# Mutating a nanobody against a ladybird protein

The target is ejaculatory bulb-specific protein 3-like, from Coccinellini.

Target sequence: MKLLLLFVFAAAATTVYCDLKDVDKTLAKIDFEAVRASGRLLENMFNCLIDGVRCTPDAKELRKFLPEILETCCAECTEKLYGETKRMVDFLHKYKPEYGKRALDKFDPDGTLVGKCDAAFQAKGINLSGFRM

Starting nanobody, numbered sequentially along the chain: QVQLVETGGGLVQPGGSLRLSCAASGFTFSRRGIGWARQVPGKGLEWVSYINFLGNTRYQDSVKGRFTISRDNAKSTVYLQMNSLKPEDTAVYYCATLGYDRERRRVAYSWGQGTQVTVSS

A model of the two together, with the target as the first chain:
Amino acid sequence: MKLLLLFVFAAAATTVYCDLKDVDKTLAKIDFEAVRASGRLLENMFNCLIDGVRCTPDAKELRKFLPEILETCCAECTEKLYGETKRMVDFLHKYKPEYGKRALDKFDPDGTLVGKCDAAFQAKGINLSGFRM
Amino acid sequence: QVQLVETGGGLVQPGGSLRLSCAASGFTFSRRGIGWARQVPGKGLEWVSYINFLGNTRYQDSVKGRFTISRDNAKSTVYLQMNSLKPEDTAVYYCATLGYDRERRRVAYSWGQGTQVTVSS
């Protein structure tokens, strides 16, 4: 009984209720090069993603997927989502590290998310722990 | 230790309402999504509803408009308000939280023990 229930729930647990394949449609609507090139667009994007304020419709849609991405260490992320995440993280390290720190302070104040997920992100070249020097 | 305890199940007539509660402990509730799945007799386990830690909600099509999921972070509790209940909603309802298995590098869920909902004349 107990073992059979674990197998049934394990099978159900491999189905994520949030479909991250739909994130690619949202990513395609956003010109991330233009966002990184403009201090005002970058600030608005991060105000939206972190605090849920001053959101464009597309940024608000992207924000909806953020909890599932973080909770799963991006285990279900597409190549497109990984690629854009890496490009943004690399940009923040070079030009705007305060935005990376601000995001971690909001979503990982005790460091347990980064502690859980860092190996998975580092394997894809994404350095989150470096924002907390 | 993650613990999820469901309450609020019972017997109700078609058209009636029930409110399920899921009390959570052993993790930072305000940073985890919580959802409901149900085991329908003669069918497999199916997701019913989910609320992530930003408050975004999702519903199975068959319950959309009738069921409402909500959360109270101060009480570490998730609710499922079930209105306009049908005999097809008869099931054991399980609360679950989304997680990550670091060793297997994949999604994992923690589950409660379930509460029975029976919709019958």

All structures, and every verdict on whether a mutation strengthens, weakens or maintains binding, are computed rather than measured.

Round 1. In the binder's CDR3, Tyr100 rests against target Thr72, Cys73, Ala75 and Lys116. Hypothetically, would p.Tyr100Trp make binding worse or better? Prediction: Much worse. The model finds no reliable placement for the binder. The larger indole ring may not fit where tyrosine does. The starting sequence remains the working design.

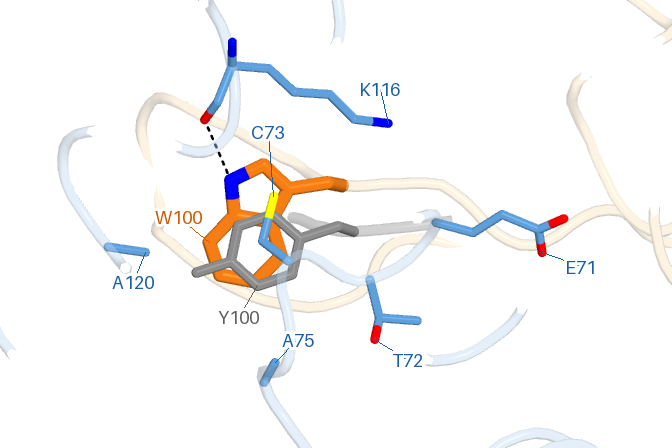
The p.Tyr100Trp site, with the old side chain in gray, the new one in orange, and target residues including Thr72, Cys73, Ala75 and Lys116 in blue. Here and below, any dashes link polar atoms that lie close in one sampled model; a bond that most other predictions lack is treated as absent in the text.

Round 2. Binder Arg31 in CDR1 forms salt bridges with target Asp108 and Asp110 and a hydrogen bond with Thr112. Binder Asn56 in CDR2 touches target Lys64, while binder Arg105 grazes target Ala75 and Ala119. What does p.Arg31Asn/p.Asn56Trp/p.Arg105Gly do to binding? Prediction: Improvement. Asn31 hydrogen-bonds to target Thr112 and Lys116 and touches Leu113. Trp56 lies against target Arg63 and Pro67, and Gly105 makes little contact. A compact amide and a broad ring may suit these helical surfaces, though no single mutation can be credited. All three enter the working design.

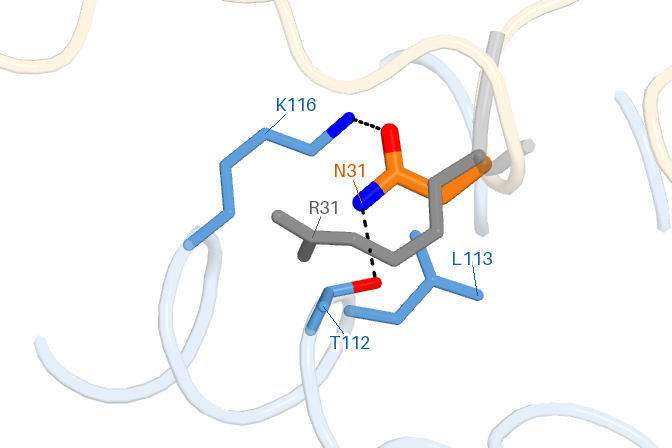
The p.Arg31Asn site beside target Thr112, Leu113 and Lys116, with the old binder laid onto the new pose.

Round 3. Binder Leu98 in CDR3 contacts target Tyr17 and Thr72. After p.Leu98Arg, does binding go down? Prediction: No, it goes up sharply. Arg98 still contacts target Tyr17 and adds salt bridges with Glu68 and Glu76. Its long, positively charged side chain probably complements acidic groups that leucine cannot pair with. The working design takes on Arg98.

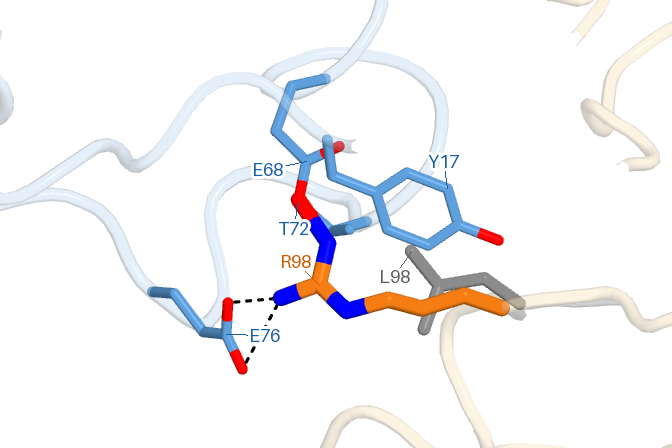
The p.Leu98Arg site with target Tyr17, Glu68, Thr72 and Glu76.

Round 4. Binder Phe53 in CDR2 sits against target Pro67, Leu70, Glu71 and Leu113, and its backbone hydrogen-bonds to Glu71. Binder Tyr100 covers target Thr72, Cys73 and Ala75, while binder Tyr109 skims target Ala13 and Tyr17. Would p.Phe53Tyr/p.Tyr100Val/p.Tyr109Arg make binding worse or better? Prediction: Much worse. Tyr53 bonds to the backbone of target Phe107 but loses Leu70 and the bond to Glu71. Val100 no longer reaches target Ala75. These losses may outweigh the new salt bridge from Arg109 to target Glu76. The working design is unchanged.

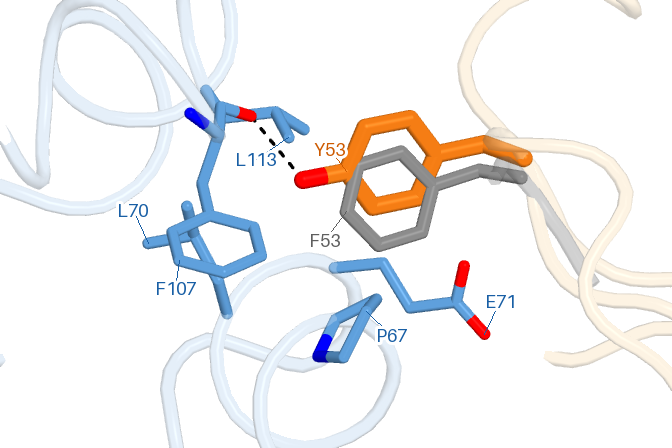
The p.Phe53Tyr site with target Pro67, Leu70, Glu71, Phe107 and Leu113.

Round 5. Binder Phe53 contacts target Pro67, Leu70, Glu71 and Leu113. What effect does p.Phe53Met have on binding? Prediction: None, or nearly none. Met53 keeps target Leu70 and Glu71, including the backbone bond, but gives up Pro67 and Leu113. Binder Ser30 also loses its hydrogen bond to target Asp110. A flexible hydrophobic chain seems an adequate substitute for the ring, but the working design keeps Phe53.

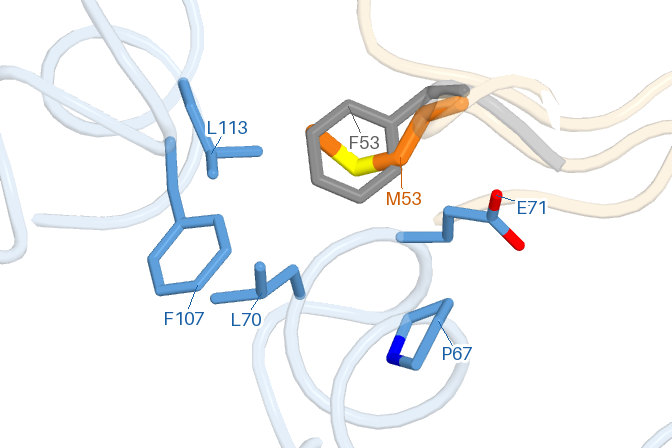
The p.Phe53Met site with target Pro67, Leu70, Glu71 and Leu113.

Round 6. Binder Gly33 and Phe53 both hydrogen-bond to target Glu71 through their backbones, and binder Arg58 touches target Val16 and bonds to its backbone. After p.Gly33Leu/p.Phe53Val/p.Arg58His, does binding go down? Prediction: Yes, steeply. Leu33 meets target Tyr17 and Glu71, but neither it nor binder Tyr50 keeps a hydrogen bond to that glutamate. Val53 loses target Leu113, and His58 scarcely reaches target Val16. Crowding around the glutamate and shorter reach elsewhere are plausible causes. None of the mutations is kept.

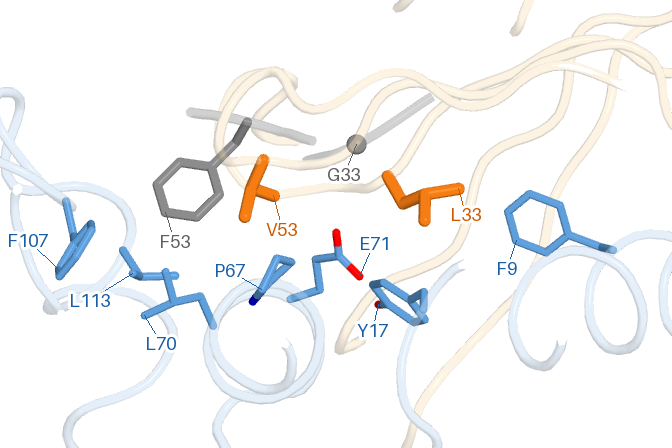
The p.Gly33Leu/p.Phe53Val sites with target Tyr17, Pro67, Leu70, Glu71 and Leu113.

Round 7. Binder Trp56 lies on target Arg63 and Pro67. Binder Arg98 pairs with target Glu68 and Glu76 and touches Tyr17, while binder Tyr109 makes only glancing contact. Would p.Trp56Tyr/p.Arg98Tyr/p.Tyr109Ile make binding worse or better? Prediction: Much worse. The binder shifts, with Tyr56 against target Lys64, Tyr98 against target Ala13 and Tyr17, and Ile109 without a lasting partner. Losing both salt bridges is the likeliest cause. The working design stands.

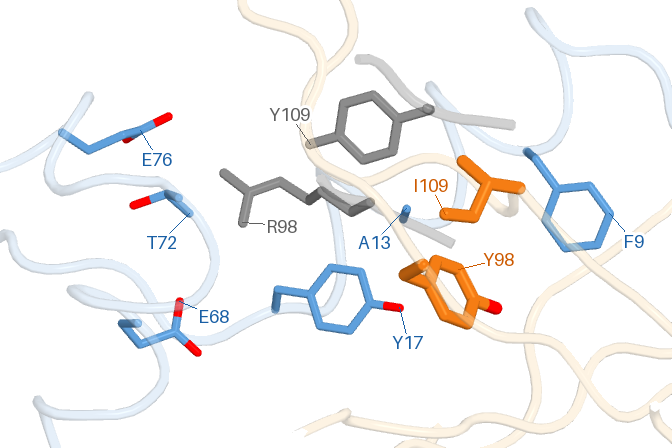
The p.Arg98Tyr/p.Tyr109Ile sites with target Ala13, Tyr17, Glu68 and Glu76.

Round 8. Binder Ser30 and Gly33 hydrogen-bond to target Asp110 and Glu71 respectively, and binder Tyr100 covers target Thr72, Cys73 and Ala75. Briefly, what does p.Ser30Gly/p.Gly33Asp/p.Tyr100His do to binding? Prediction: A large decline. No dependable complex emerges, so there are no contacts to explain it. Repulsion between Asp33 and target Glu71 is one possibility. The variant is set aside.

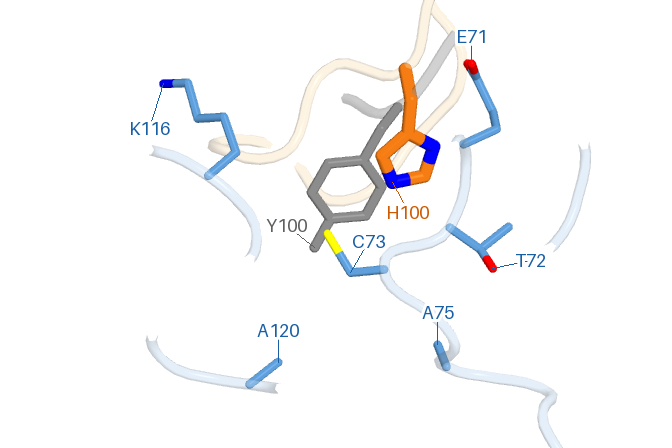
The p.Tyr100His site with target Glu71, Thr72, Cys73 and Ala75.

Round 9. Binder Phe53 occupies the target patch around Pro67 and Leu70. Binder Leu54 touches target Phe107, and binder Ala96 brushes target Phe9. After p.Phe53Ile/p.Leu54Tyr/p.Ala96Trp, does binding go down? Prediction: Yes, it does. Ile53 loses target Pro67 and Leu70. Tyr54 contacts target Pro67 and Phe107, bonding to the latter's backbone, and Trp96 reaches target Val16. The binder shifts, and its CDR1 loses hydrogen bonds to target Asp110 and Thr112, so the added bulk may gain contacts at the expense of existing ones. The working design stays as it is.

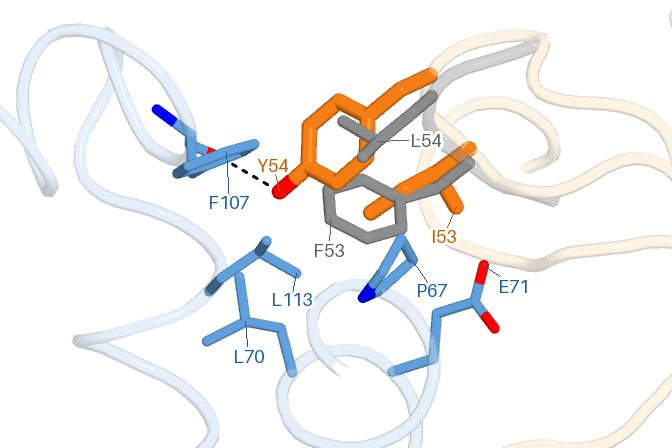
The p.Phe53Ile/p.Leu54Tyr sites with target Pro67, Leu70, Glu71 and Phe107.

Round 10. Binder Ser30 bonds to target Asp110, binder Gly99 grazes target Glu71, and binder Tyr100 spans target Thr72, Cys73 and Ala75. Would p.Ser30Asp/p.Gly99Lys/p.Tyr100Leu make binding worse or better? Prediction: Much worse. Asp30 and Lys99 find no stable partners, and Leu100 retains only target Cys73. Binder Arg98 exchanges target Glu76 for Glu71, and binder Arg102 loses its bond to the backbone of target Gly115. CDR3 appears to fit less well as a whole. These mutations are dropped.

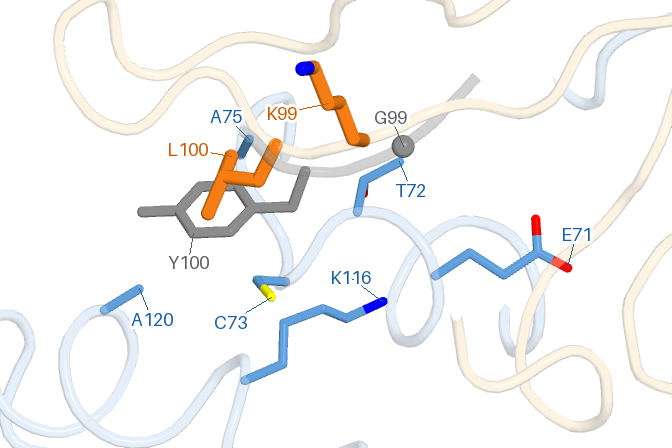
The p.Gly99Lys/p.Tyr100Leu sites with target Glu71, Thr72, Cys73 and Ala75.

Round 11. Binder Gly33 bonds to target Glu71, binder Arg98 bridges target Glu68 and Glu76, and binder Tyr109 skims target Ala13 and Tyr17. Briefly, what does p.Gly33Leu/p.Arg98Glu/p.Tyr109Ser do to binding? Prediction: A steep decline. The binder cannot be placed with confidence. Putting a negative charge beside two target glutamates is probably costly, although the other mutations may contribute. The working design is retained.

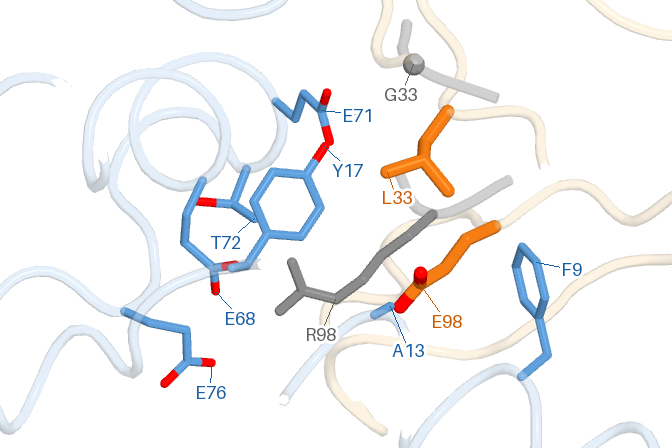
The p.Gly33Leu/p.Arg98Glu sites with target Tyr17, Glu68, Glu71 and Glu76.

Round 12. Binder Asn31 bonds to target Thr112 and Lys116, binder Arg98 pairs with target Glu68 and Glu76, and binder Val107 touches target Thr72 and Glu76. After p.Asn31Ser/p.Arg98Pro/p.Val107Ala, does binding go down? Prediction: Yes, by a wide margin. The model yields no trustworthy arrangement. All three side chains lose reach, and proline also removes the charge and may distort CDR3. Nothing is carried forward.

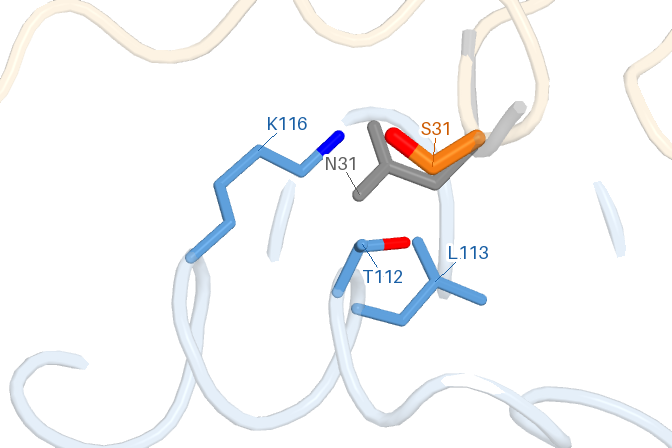
The p.Asn31Ser site with target Thr112, Leu113 and Lys116.

Round 13. Binder Arg98 rests against target Tyr17 while pairing with Glu68 and Glu76. Would p.Arg98Phe make binding worse or better? Prediction: Much worse. No convincing pose is found. Phenylalanine could in principle pack against a tyrosine but cannot form salt bridges, so this lone mutation supports the inference that charge matters here. Arg98 stays in the working design.

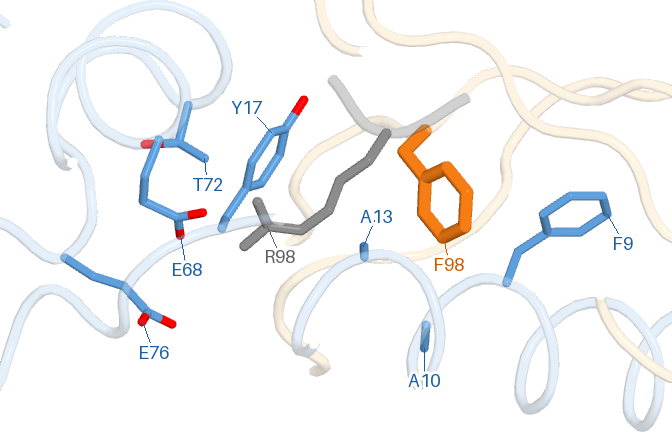
The p.Arg98Phe site with target Tyr17, Glu68, Thr72 and Glu76.

Round 14. Binder Trp56 contacts target Arg63 and Pro67, binder Arg98 engages target Tyr17, Glu68 and Glu76, and binder Arg106 has no regular partner. Briefly, what does p.Trp56Tyr/p.Arg98Leu/p.Arg106Glu do to binding? Prediction: A large decline. Tyr56 hydrogen-bonds to target Arg63 and touches Lys64, Leu98 meets only target Thr72, and Glu106 stays unengaged. Undoing the mutation from round 3 probably explains much of the loss. The working design does not change.

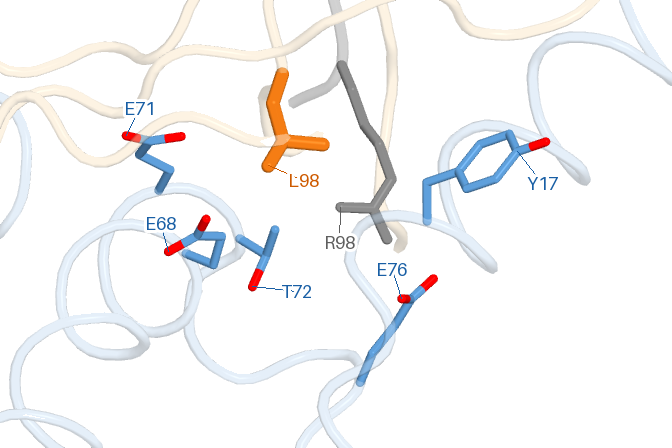
The p.Arg98Leu site with target Tyr17, Glu68, Thr72 and Glu76.

Round 15. Binder Gly33 and Tyr50 both bond to target Glu71, with Tyr50 also lying against target Val16 and Tyr17. Binder Arg102 bonds to the backbone of target Gly115. After p.Gly33Val/p.Tyr50Gly/p.Arg102Ser, does binding go down? Prediction: Yes, it falls. The binder moves, and all three hydrogen bonds disappear. Val33 touches target Thr14 and Glu71, which probably cannot make up for those bonds and the missing ring. The variant is not adopted.

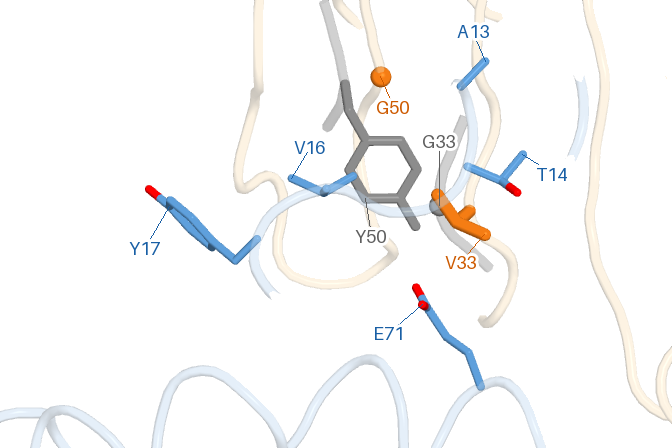
The p.Gly33Val/p.Tyr50Gly sites with target Thr14, Val16, Tyr17 and Glu71.

Round 16. Binder Ser30 bonds to target Asp110, binder Ile34 has no consistent target contact, and binder Tyr109 brushes target Ala13 and Tyr17. Would p.Ser30Thr/p.Ile34Met/p.Tyr109Ile make binding worse or better? Prediction: Better. Thr30 only grazes target Asp110 and Thr112, and Met34 and Ile109 have no lasting partners, so their own contacts do not explain the gain. The effect may be indirect: binder Tyr100 gains a backbone-to-backbone hydrogen bond with target Glu71, and binder Arg58 reaches target Cys18. All three mutations join the working design.

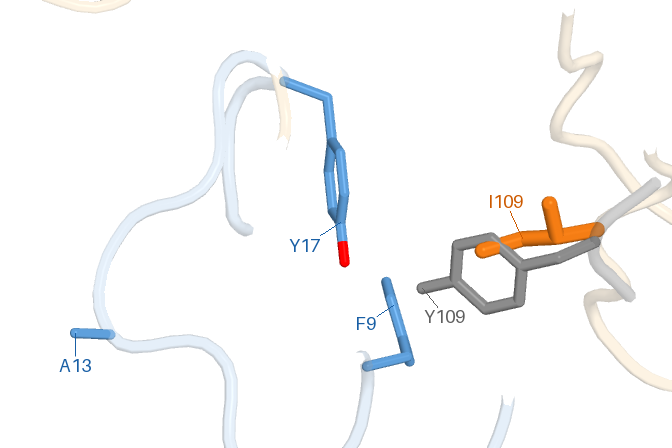
The p.Tyr109Ile site with target Phe9, Ala13 and Tyr17.

Round 17. Binder Tyr100 shares a backbone hydrogen bond with target Glu71 and covers Thr72, Cys73 and Ala75. What does p.Tyr100Arg do to binding? Prediction: Decline. Arg100 bonds to the backbone of target Cys73 and touches Ala75, but loses Thr72 and the Glu71 bond. Binder Arg98 also loses its salt bridge to target Glu76. Tyrosine's flat ring may seat CDR3 better on this loop, and the working design keeps it.

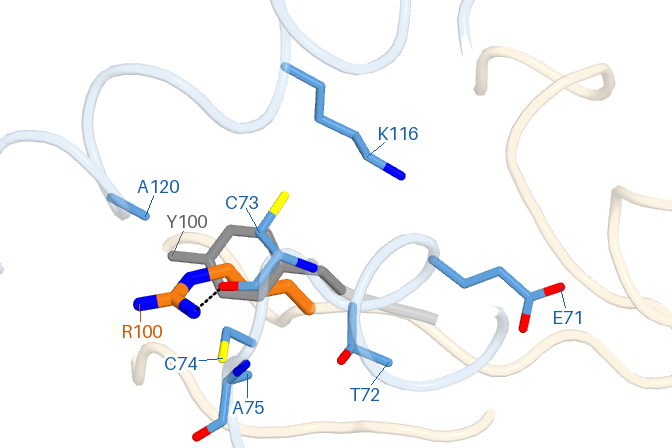
The p.Tyr100Arg site with target Glu71, Thr72, Cys73 and Ala75.

The best design overall is the one from round 16, carrying p.Ser30Thr/p.Arg31Asn/p.Ile34Met/p.Asn56Trp/p.Leu98Arg/p.Arg105Gly/p.Tyr109Ile. It is predicted to bind far better than the starting nanobody, and its interface is modelled with confidence.

Final sequence: QVQLVETGGGLVQPGGSLRLSCAASGFTFTNRGMGWARQVPGKGLEWVSYINFLGWTRYQDSVKGRFTISRDNAKSTVYLQMNSLKPEDTAVYYCATRGYDRERGRVAISWGQGTQVTVSS

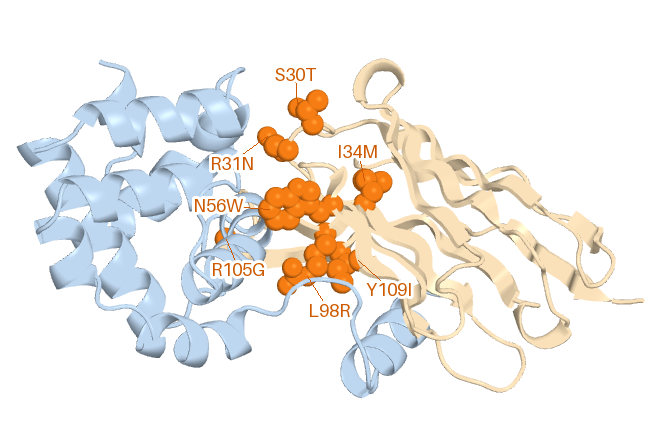
The whole final complex, with the target in pale blue, the binder in pale orange, and side chains that differ from the start as orange spheres.

The predictions most clearly favor arginine at binder position 98, where a long, positive side chain reaches target Glu68 and Glu76 while resting on Tyr17. At binder position 100 they favor tyrosine against target Thr72, Cys73 and Ala75, ahead of both tryptophan and arginine. Binder position 53 appears to suit a hydrophobic side chain that reaches target Leu70, with phenylalanine and methionine about equal.

Other preferences are less certain because they come from combined mutations. The favored binder keeps Gly33 and Tyr50 hydrogen-bonded to target Glu71, sets Asn31 against target Thr112 and Lys116, and lays Trp56 over target Arg63 and Pro67. Its Trp47, Tyr50 and Arg58 together cover target Val16 and Tyr17. The predictions argue against removing or reversing the charge at binder position 98 and against replacing its Tyr100. More tentatively, they disfavor adding a side chain at binder position 33 or placing a beta-branched one at 53.